The target is GL22392 from the obscura group, possibly a single domain of that protein.

Target sequence: MDNFQVPKVVNRHVLQAIYYFSEQNLLDYVPLSTIKLEVMFSMRNVNPVHDLEAVIESSVKNLTLIGVLKEAISASYEKEYALQLKPAISS

Starting nanobody, numbered sequentially along the chain: QVQLVESGGGLVQAGGSLRLSCAASRSEFIIVAAGWYRQAPGKQRELVADISPSGRTNYADSVKGRFTIARDNAKNTAYLQMNSLKPEDTAVYYCNALLVFYGARYLWGQGTQVTVSS

Structure prediction before any mutation:
């Protein structure tokens, strides 16, 4: 596992949350608090992840470091994340 | 201290409609996501429909096209509109909602009976 502290399933749900929220709300950046709520919802019936909120924080940091996400700070000083590149249509 | 309250269940003839409601007992707790589950006697509880904080909806195959889940933020209430009801829809329906007030938590409602007669 490339990141011992962040399961692949959490990364997938984080990316899905950012994609769906930004598309439905026409916003590029999604607040971290909103990402947490969406992932808590989507993972509610998955095997429990210890300290899921902290794992989500690590996920967004790691995905930003590798260039999948970009980070900004909102007017309320909350961290926000956007996809660096939107998924292309693939076969 | 806070409870989810379901309403709108009852007895209805096949082909009829019902609307279930799910609200928090205290207005400080904001519903940001919800799901409706149902359980018939001797059966396992199953997801019927849910709505995410971003507004994404999901439905069980058995109810697609007949049921609609919605969230009314002004009333702080989640709804399940059930149309074209069938006897197979007979069950106790439970609301499970994600509530926010200085943190996020899931709560379950006590359940409301829906009975569809042929």
């Amino acid at each position: 596992m490339d990141n011992f502290q962040v399961p692949k399933v959490v990364n997938r749900h984080v990316l899905q949350a950012i994609y769906y929220f930004s598309e439905q709300n026409l916003l590029d950046y999604v607040p971290l608090s909103t990402i947490k709520l969406e992932v808590m919802f989507s993972m509610r019936n998955v095997n429990p992840v210890h300290d899921l909120e902290a794992v989500i924080e690590s996920s967004v940091k790691n995905l930003t470091l590798i260039g999948v996400l970009k980070e900004a700070i909102s007017a309320s000083y909350e961290k926000e994340y956007a996809l660096q590149l939107k998924p292309a249509i693939s076969s | 201290q806070v409870q989810l309250v379901e309403s709108g269940g009852g007895l209805v003839q096949a082909g009829g409609s019902l609307r279930l409601s799910c609200a928090a007992s205290r207005s400080e707790f904001i519903i940001v996501a919800a799901g409706w589950y149902r359980q018939a006697p001797g059966k396992q509880r199953e997801l019927v429909a849910d709505i995410s904080p971003s507004g994404r909806t999901n439905y069980a195959d058995s109810v697609k096209g007949r049921f609609t889940i919605a969230r009314d933020n002004a009333k702080n209430t989640a709804y399940l509109q059930m149309n074209s009801l069938k006897p197979e829809d007979t069950a106790v329906y439970y609301c499970n909602a994600l509530l926010v007030f200085y943190g996020a938590r899931y709560l379950w409602g006590q359940g409301t009976q829906v009975t569809v007669s042929s």

All structures and binding outcomes here are computer predictions, and none has been measured.

## Candidate 1: S52Q

Q: The binder's Ser52, in CDR2, hydrogen-bonds to target Glu38 and rests against Phe41. Is S52Q predicted to bind more strongly than the starting design?

A: No, predicted binding weakens, and no reliable pose emerges. Glutamine's polar end may reach too far to reproduce serine's hydrogen bond.

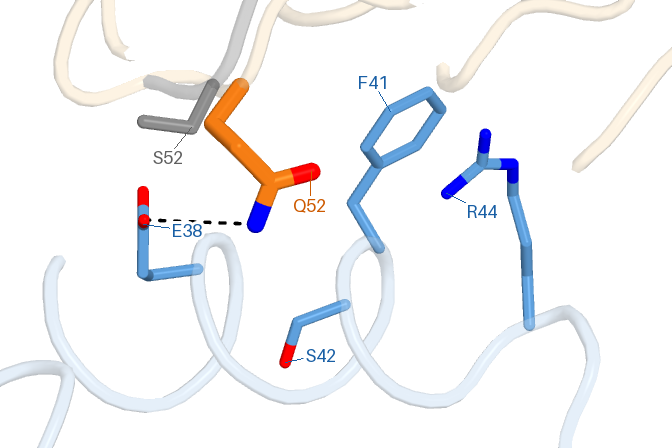
S52Q near target Glu38 and Phe41, with the old side chain gray, the new one orange and target residues blue. Each close-up shows one of several predicted models, with close polar atoms joined by dashes; a bond that most other predictions lack is treated as absent in the text.

## Candidate 2: P53L

Q: The binder's Pro53, in CDR2, lies against target Leu37, Glu38 and Phe41. Indicate whether P53L raises, lowers or preserves predicted binding.

A: It lowers it, and the binder cannot be placed with confidence. Leucine is also nonpolar, but lacks the ring that may hold this loop in shape.

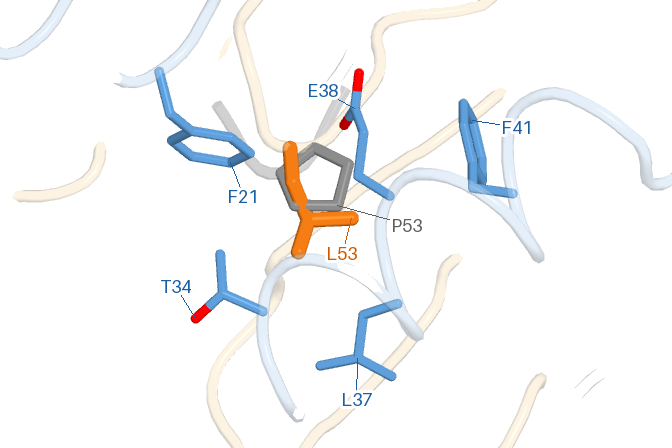
P53L beside target Leu37, Glu38 and Phe41.

## Candidate 3: S52W

Q: Could you tell me whether S52W, which gives up the serine's hydrogen bond to target Glu38 for a large ring, improves predicted affinity?

A: Yes, predicted affinity improves greatly, and S52W is carried forward. Trp52 covers target Glu38, Phe41 and Ser42. The binder's Leu98 also gains target Met40, while its Val100 leaves target Leu37. Broad packing on this helix seems worth more than the hydrogen bond.

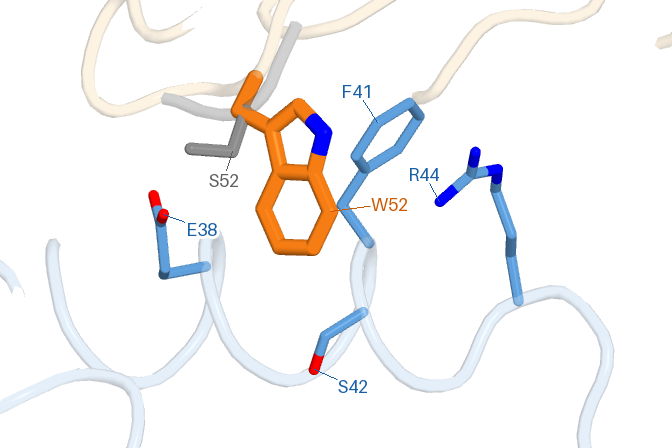
S52W with target Glu38, Phe41 and Ser42.

## Candidate 4: D50S

Q: The binder's Asp50, in CDR2, forms a salt bridge with target Arg44 and touches Phe41. With D50S, would you expect a stronger or weaker binder than the best design so far?

A: Much weaker, by prediction. Ser50 still touches Phe41, but the salt bridge is gone, suggesting that the negative charge is what counts.

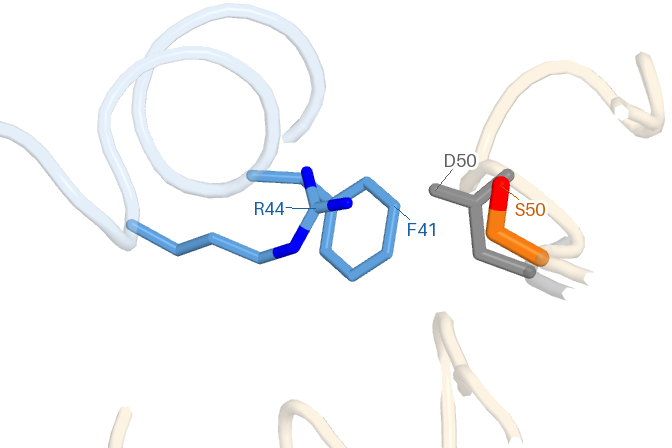
D50S beside target Phe41 and Arg44.

## Candidate 5: W52G

Q: The binder's Trp52 spans target Glu38, Phe41 and Ser42. Does W52G bring stronger predicted binding than the best design so far?

A: No, predicted binding weakens. Gly52 only grazes Glu38 and Phe41. The binder's Val100 regains target Leu37, but its Leu98 loses Phe41 and its Tyr106 stops packing on Met40. Removing the ring probably leaves the helix poorly covered.

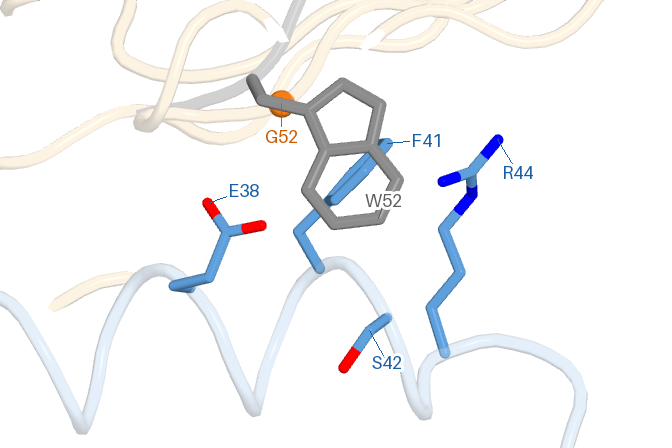
W52G near target Glu38, Phe41 and Ser42.

## Candidate 6: Y106G

Q: The binder's Tyr106, in CDR3, sits against target Met40 and Arg44 and hydrogen-bonds to the Met40 backbone. Does Y106G raise, lower or preserve predicted binding?

A: It lowers it sharply. Gly106 makes no lasting contact, and the binder's Trp52 loses target Glu38. The ring likely helps seat the wider interface.

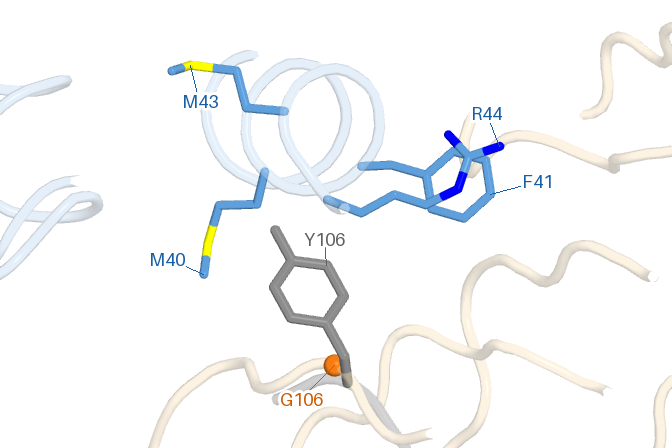
Y106G beside target Met40 and Arg44.

## Candidate 7: Y106R

Q: Please tell me whether Y106R, which replaces that same tyrosine against target Met40 and Arg44 with a long, charged side chain, improves predicted affinity.

A: No, predicted affinity drops steeply, with no dependable pose. Arginine lacks the aromatic ring and may be repelled by the target's Arg44.

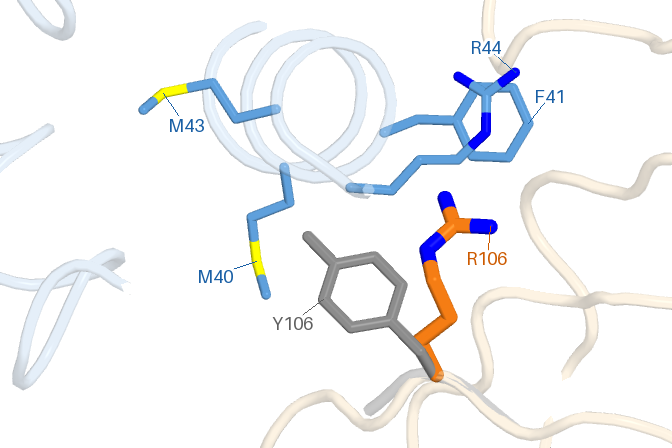
Y106R laid onto the earlier design's pose, near target Met40 and Arg44.

## Candidate 8: L98M

Q: The binder's Leu98, in CDR3, nestles against target Leu37, Met40 and Phe41. Would L98M make a stronger or weaker binder in the model?

A: Neither; predicted binding is comparable, and Leu98 stays. Met98 touches the same residues, so this nonpolar patch apparently accepts either side chain. The binder's Tyr37 loses its hydrogen bond to target Arg44 and its Tyr106 stops packing on Met40, at little apparent cost.

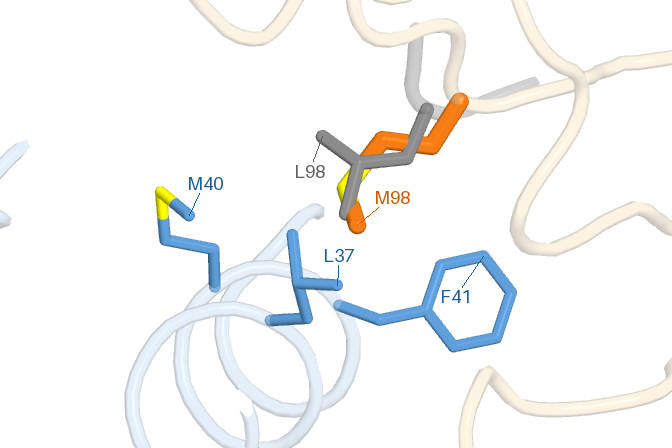
L98M with target Leu37, Met40 and Phe41.

## Candidate 9: S54G

Q: The binder's Ser54, in CDR2, touches target Tyr20 and Phe21 and makes side-chain and backbone hydrogen bonds with Glu38. Does S54G bring stronger predicted binding?

A: No, predicted binding weakens greatly, and the pose becomes uncertain. Glycine removes the hydroxyl that pairs with Glu38 and may also loosen the loop.

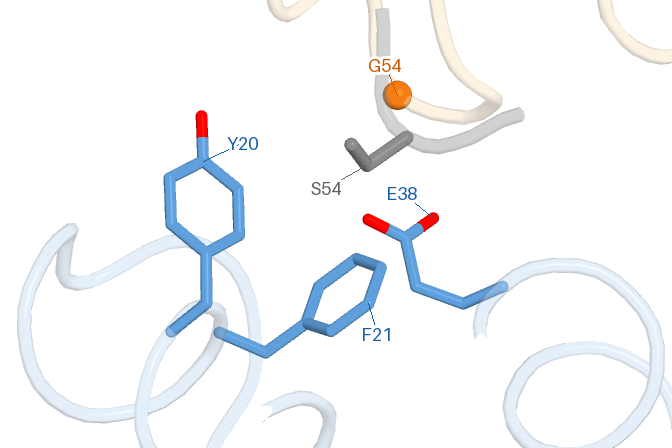
S54G laid onto the earlier design's pose, near target Tyr20, Phe21 and Glu38.

## Candidate 10: P53R

Q: The binder's Pro53 still lies against target Leu37, Glu38 and Phe41. Indicate whether P53R raises, lowers or preserves predicted binding.

A: It lowers it severely, leaving no trustworthy pose. Although Glu38 offers an opposite charge, a long, flexible arginine probably fits badly where the compact ring sat.

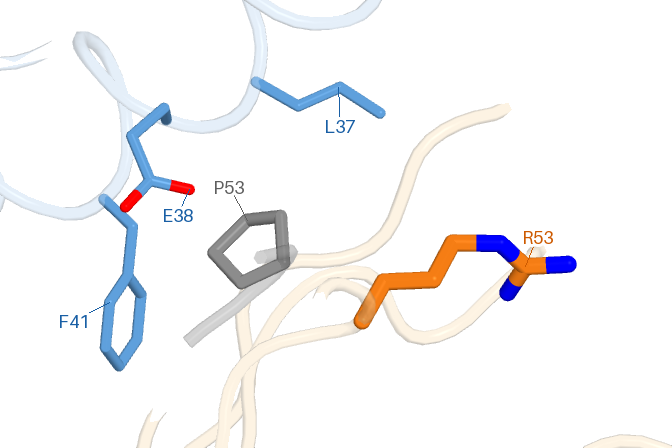
P53R laid onto the earlier design's pose, near target Leu37, Glu38 and Phe41.

## Candidate 11: A34V+Y106F

Q: The binder's Ala34, in CDR1, only brushes target Phe41, while its Tyr106 rests on Met40 and Arg44 and hydrogen-bonds to the Met40 backbone. Could you say whether A34V+Y106F improves predicted affinity?

A: Yes, predicted affinity improves, and both mutations are kept. Val34 still only brushes Phe41. Phe106 gives up the hydrogen bond but contacts Met40, Phe41 and Arg44, and the binder's Val100 returns to target Leu37. The hydroxyl appears dispensable here, though neither mutation can be credited alone.

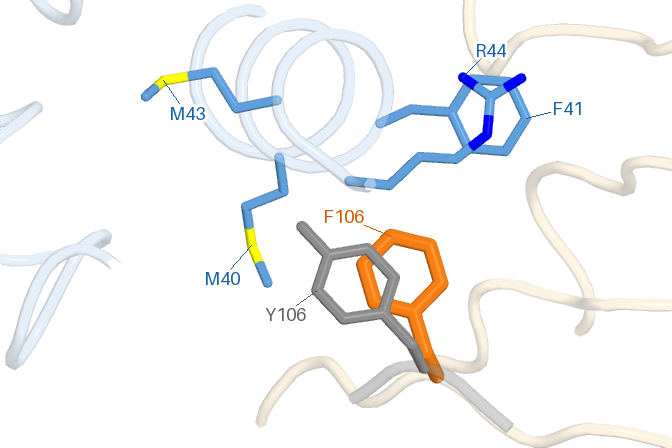
Y106F with target Met40, Phe41 and Arg44.

## Candidate 12: A33G

Q: The binder's Ala33, in CDR1, presses on target Phe41. With A33G, would you expect a stronger or weaker binder than the best design so far?

A: Stronger, by prediction, so A33G is carried forward. Gly33 hardly meets Phe41, and the contacts do not explain the gain. Dropping the methyl group may relieve crowding.

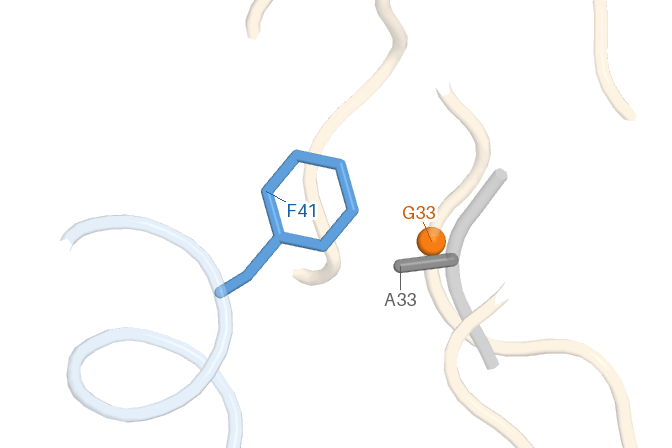
A33G beside target Phe41.

## Candidate 13: W52S

Q: The binder's Trp52 still covers target Glu38, Phe41 and Ser42. Does restoring the original serine with W52S strengthen predicted binding?

A: No, predicted binding weakens. Ser52 recovers its hydrogen bond to Glu38 and touches Phe41, but misses Ser42. Tryptophan's larger surface again seems the more valuable.

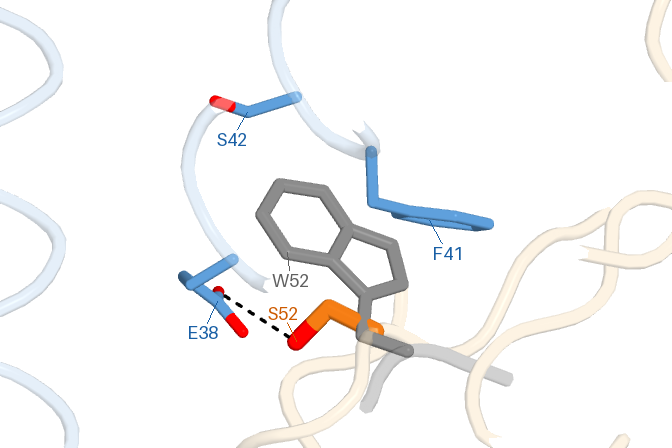
W52S with target Glu38, Phe41 and Ser42.

## Candidate 14: D50G

Q: The binder's Asp50 touches target Phe41 and Arg44, forming a salt bridge with the latter. Does D50G raise, lower or preserve predicted binding?

A: It lowers it greatly, and the pose shifts. Gly50 keeps no stable contact, the binder's Trp52 loses target Glu38, and its Val100 loses Leu37. Together with D50S, this suggests that the salt bridge anchors the binder.

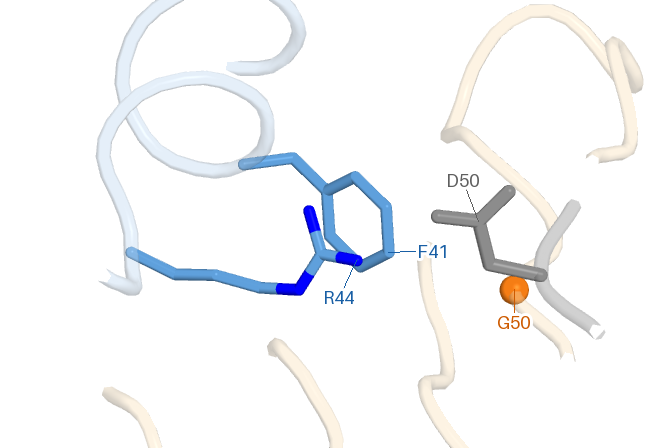
D50G near target Phe41 and Arg44.

## Candidate 15: P53I

Q: Please tell me whether P53I, which replaces the proline against target Leu37, Glu38 and Phe41 with a branched side chain, improves predicted affinity.

A: No, predicted affinity drops. Ile53 keeps those contacts, reaches target Phe21 and adds a backbone hydrogen bond with Glu38. The binder's Ser54 also gains one with target Asn25. These additions do not account for the decline, which may reflect the loss of proline's rigidity.

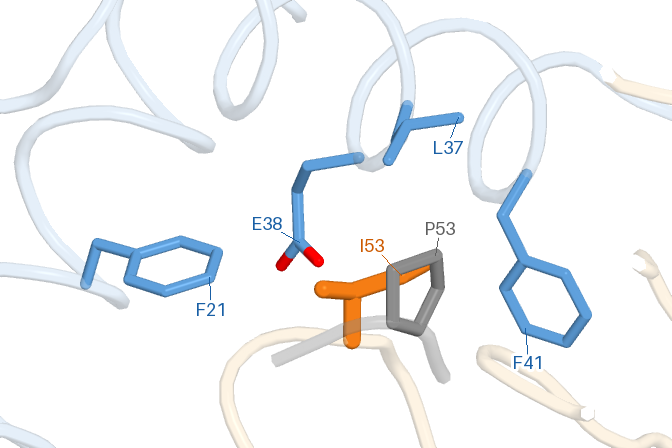
P53I with target Phe21, Leu37, Glu38 and Phe41.

## Candidate 16: N96L

Q: The binder's Asn96, at the base of CDR3, only skims target Arg44. Would N96L make a stronger or weaker binder in the model?

A: Much weaker, by prediction. The binder adopts a different pose, with Leu96 against target Leu85 and Pro87. A nonpolar side chain may be unwelcome near Arg44, although the old contact is too faint to establish a cause.

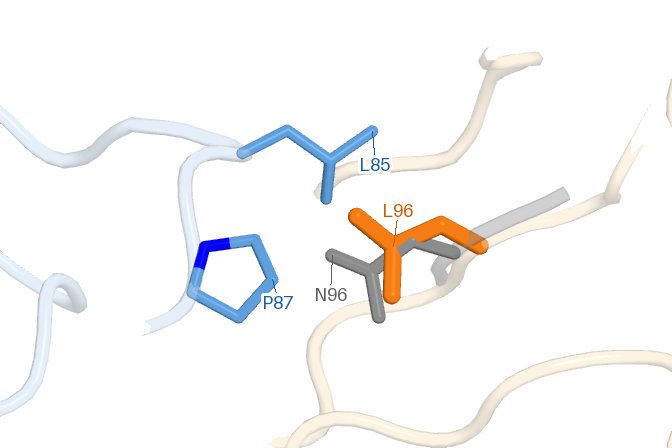
N96L near target Leu85 and Pro87, with the old binder laid onto the new pose.

## Candidate 17: G33R

Q: The binder's Gly33 makes only glancing contact with target Phe41. Does G33R bring stronger predicted binding than the best design so far?

A: No, predicted binding weakens drastically, and no convincing pose is found. Since glycine also outperforms alanine, there is probably little room here.

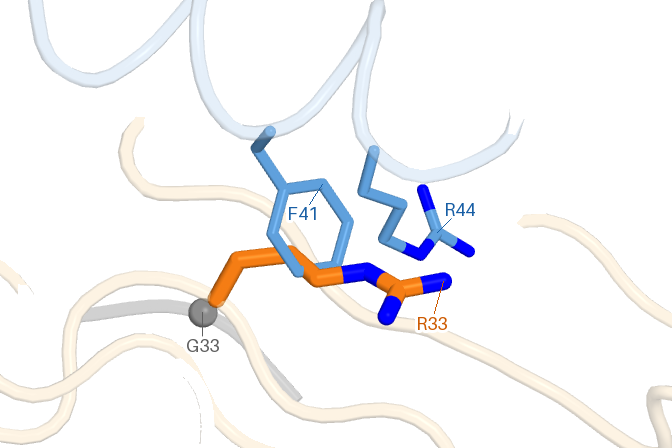
G33R laid onto the earlier design's pose, near target Phe41 and Arg44.

## Candidate 18: P53V

Q: Indicate whether P53V, which puts a small branched side chain in place of the proline against target Leu37, Glu38 and Phe41, raises, lowers or preserves predicted binding.

A: It lowers it. Val53 touches Leu37 and Glu38 and makes a backbone hydrogen bond with Glu38, but loses Phe41. Isoleucine keeps Phe41 and also falls short, so proline's shape and stiffness are the likelier explanation.

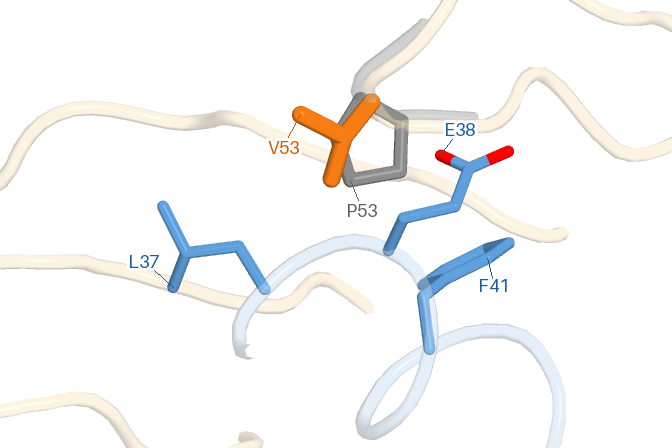
P53V with target Leu37, Glu38 and Phe41.

## The resulting design

The best design overall is candidate 12, carrying A33G+A34V+S52W+Y106F. It has a confidently modelled interface and is predicted to bind far better than the starting nanobody.

Final sequence: QVQLVESGGGLVQAGGSLRLSCAASRSEFIIVGVGWYRQAPGKQRELVADIWPSGRTNYADSVKGRFTIARDNAKNTAYLQMNSLKPEDTAVYYCNALLVFYGARFLWGQGTQVTVSS

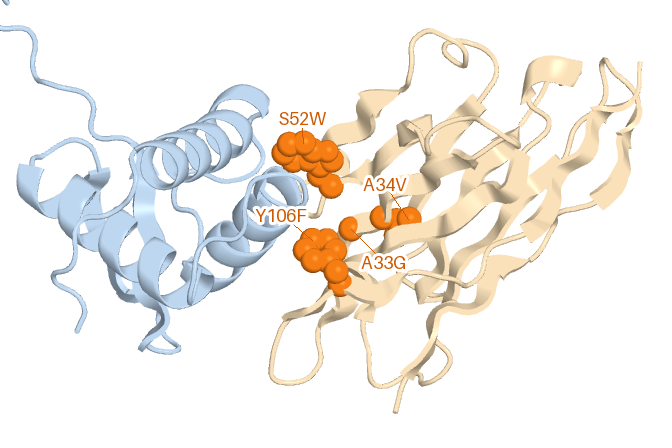
The whole final complex, with the target pale blue, the binder pale orange and side chains that differ from the start as orange spheres.

## What this target wants

The predictions favor covering the target's helical face from Leu37 to Ser42, centered on Phe41. On the binder, that means tryptophan at 52, proline at 53, leucine or methionine at 98 and an aromatic ring at 106. The binder's Val100 and Ala104 add nonpolar contacts with target Leu37 and Met40, though neither is varied here.

They also favor partners for the target's charges. Target Arg44, in a loop, takes a salt bridge from the binder's Asp50 and a hydrogen bond from its framework Tyr37. Target Glu38 takes hydrogen bonds from the binder's Ser54 and a salt bridge from its Arg56.

Binder position 33 does best as glycine, while Val34 is supported only alongside Phe106. The changes to avoid, by these predictions, are removing the charge at 50 or the hydroxyl at 54, replacing Pro53, losing the rings at 52 or 106, putting leucine at 96, and introducing arginine at 33, 53 or 106.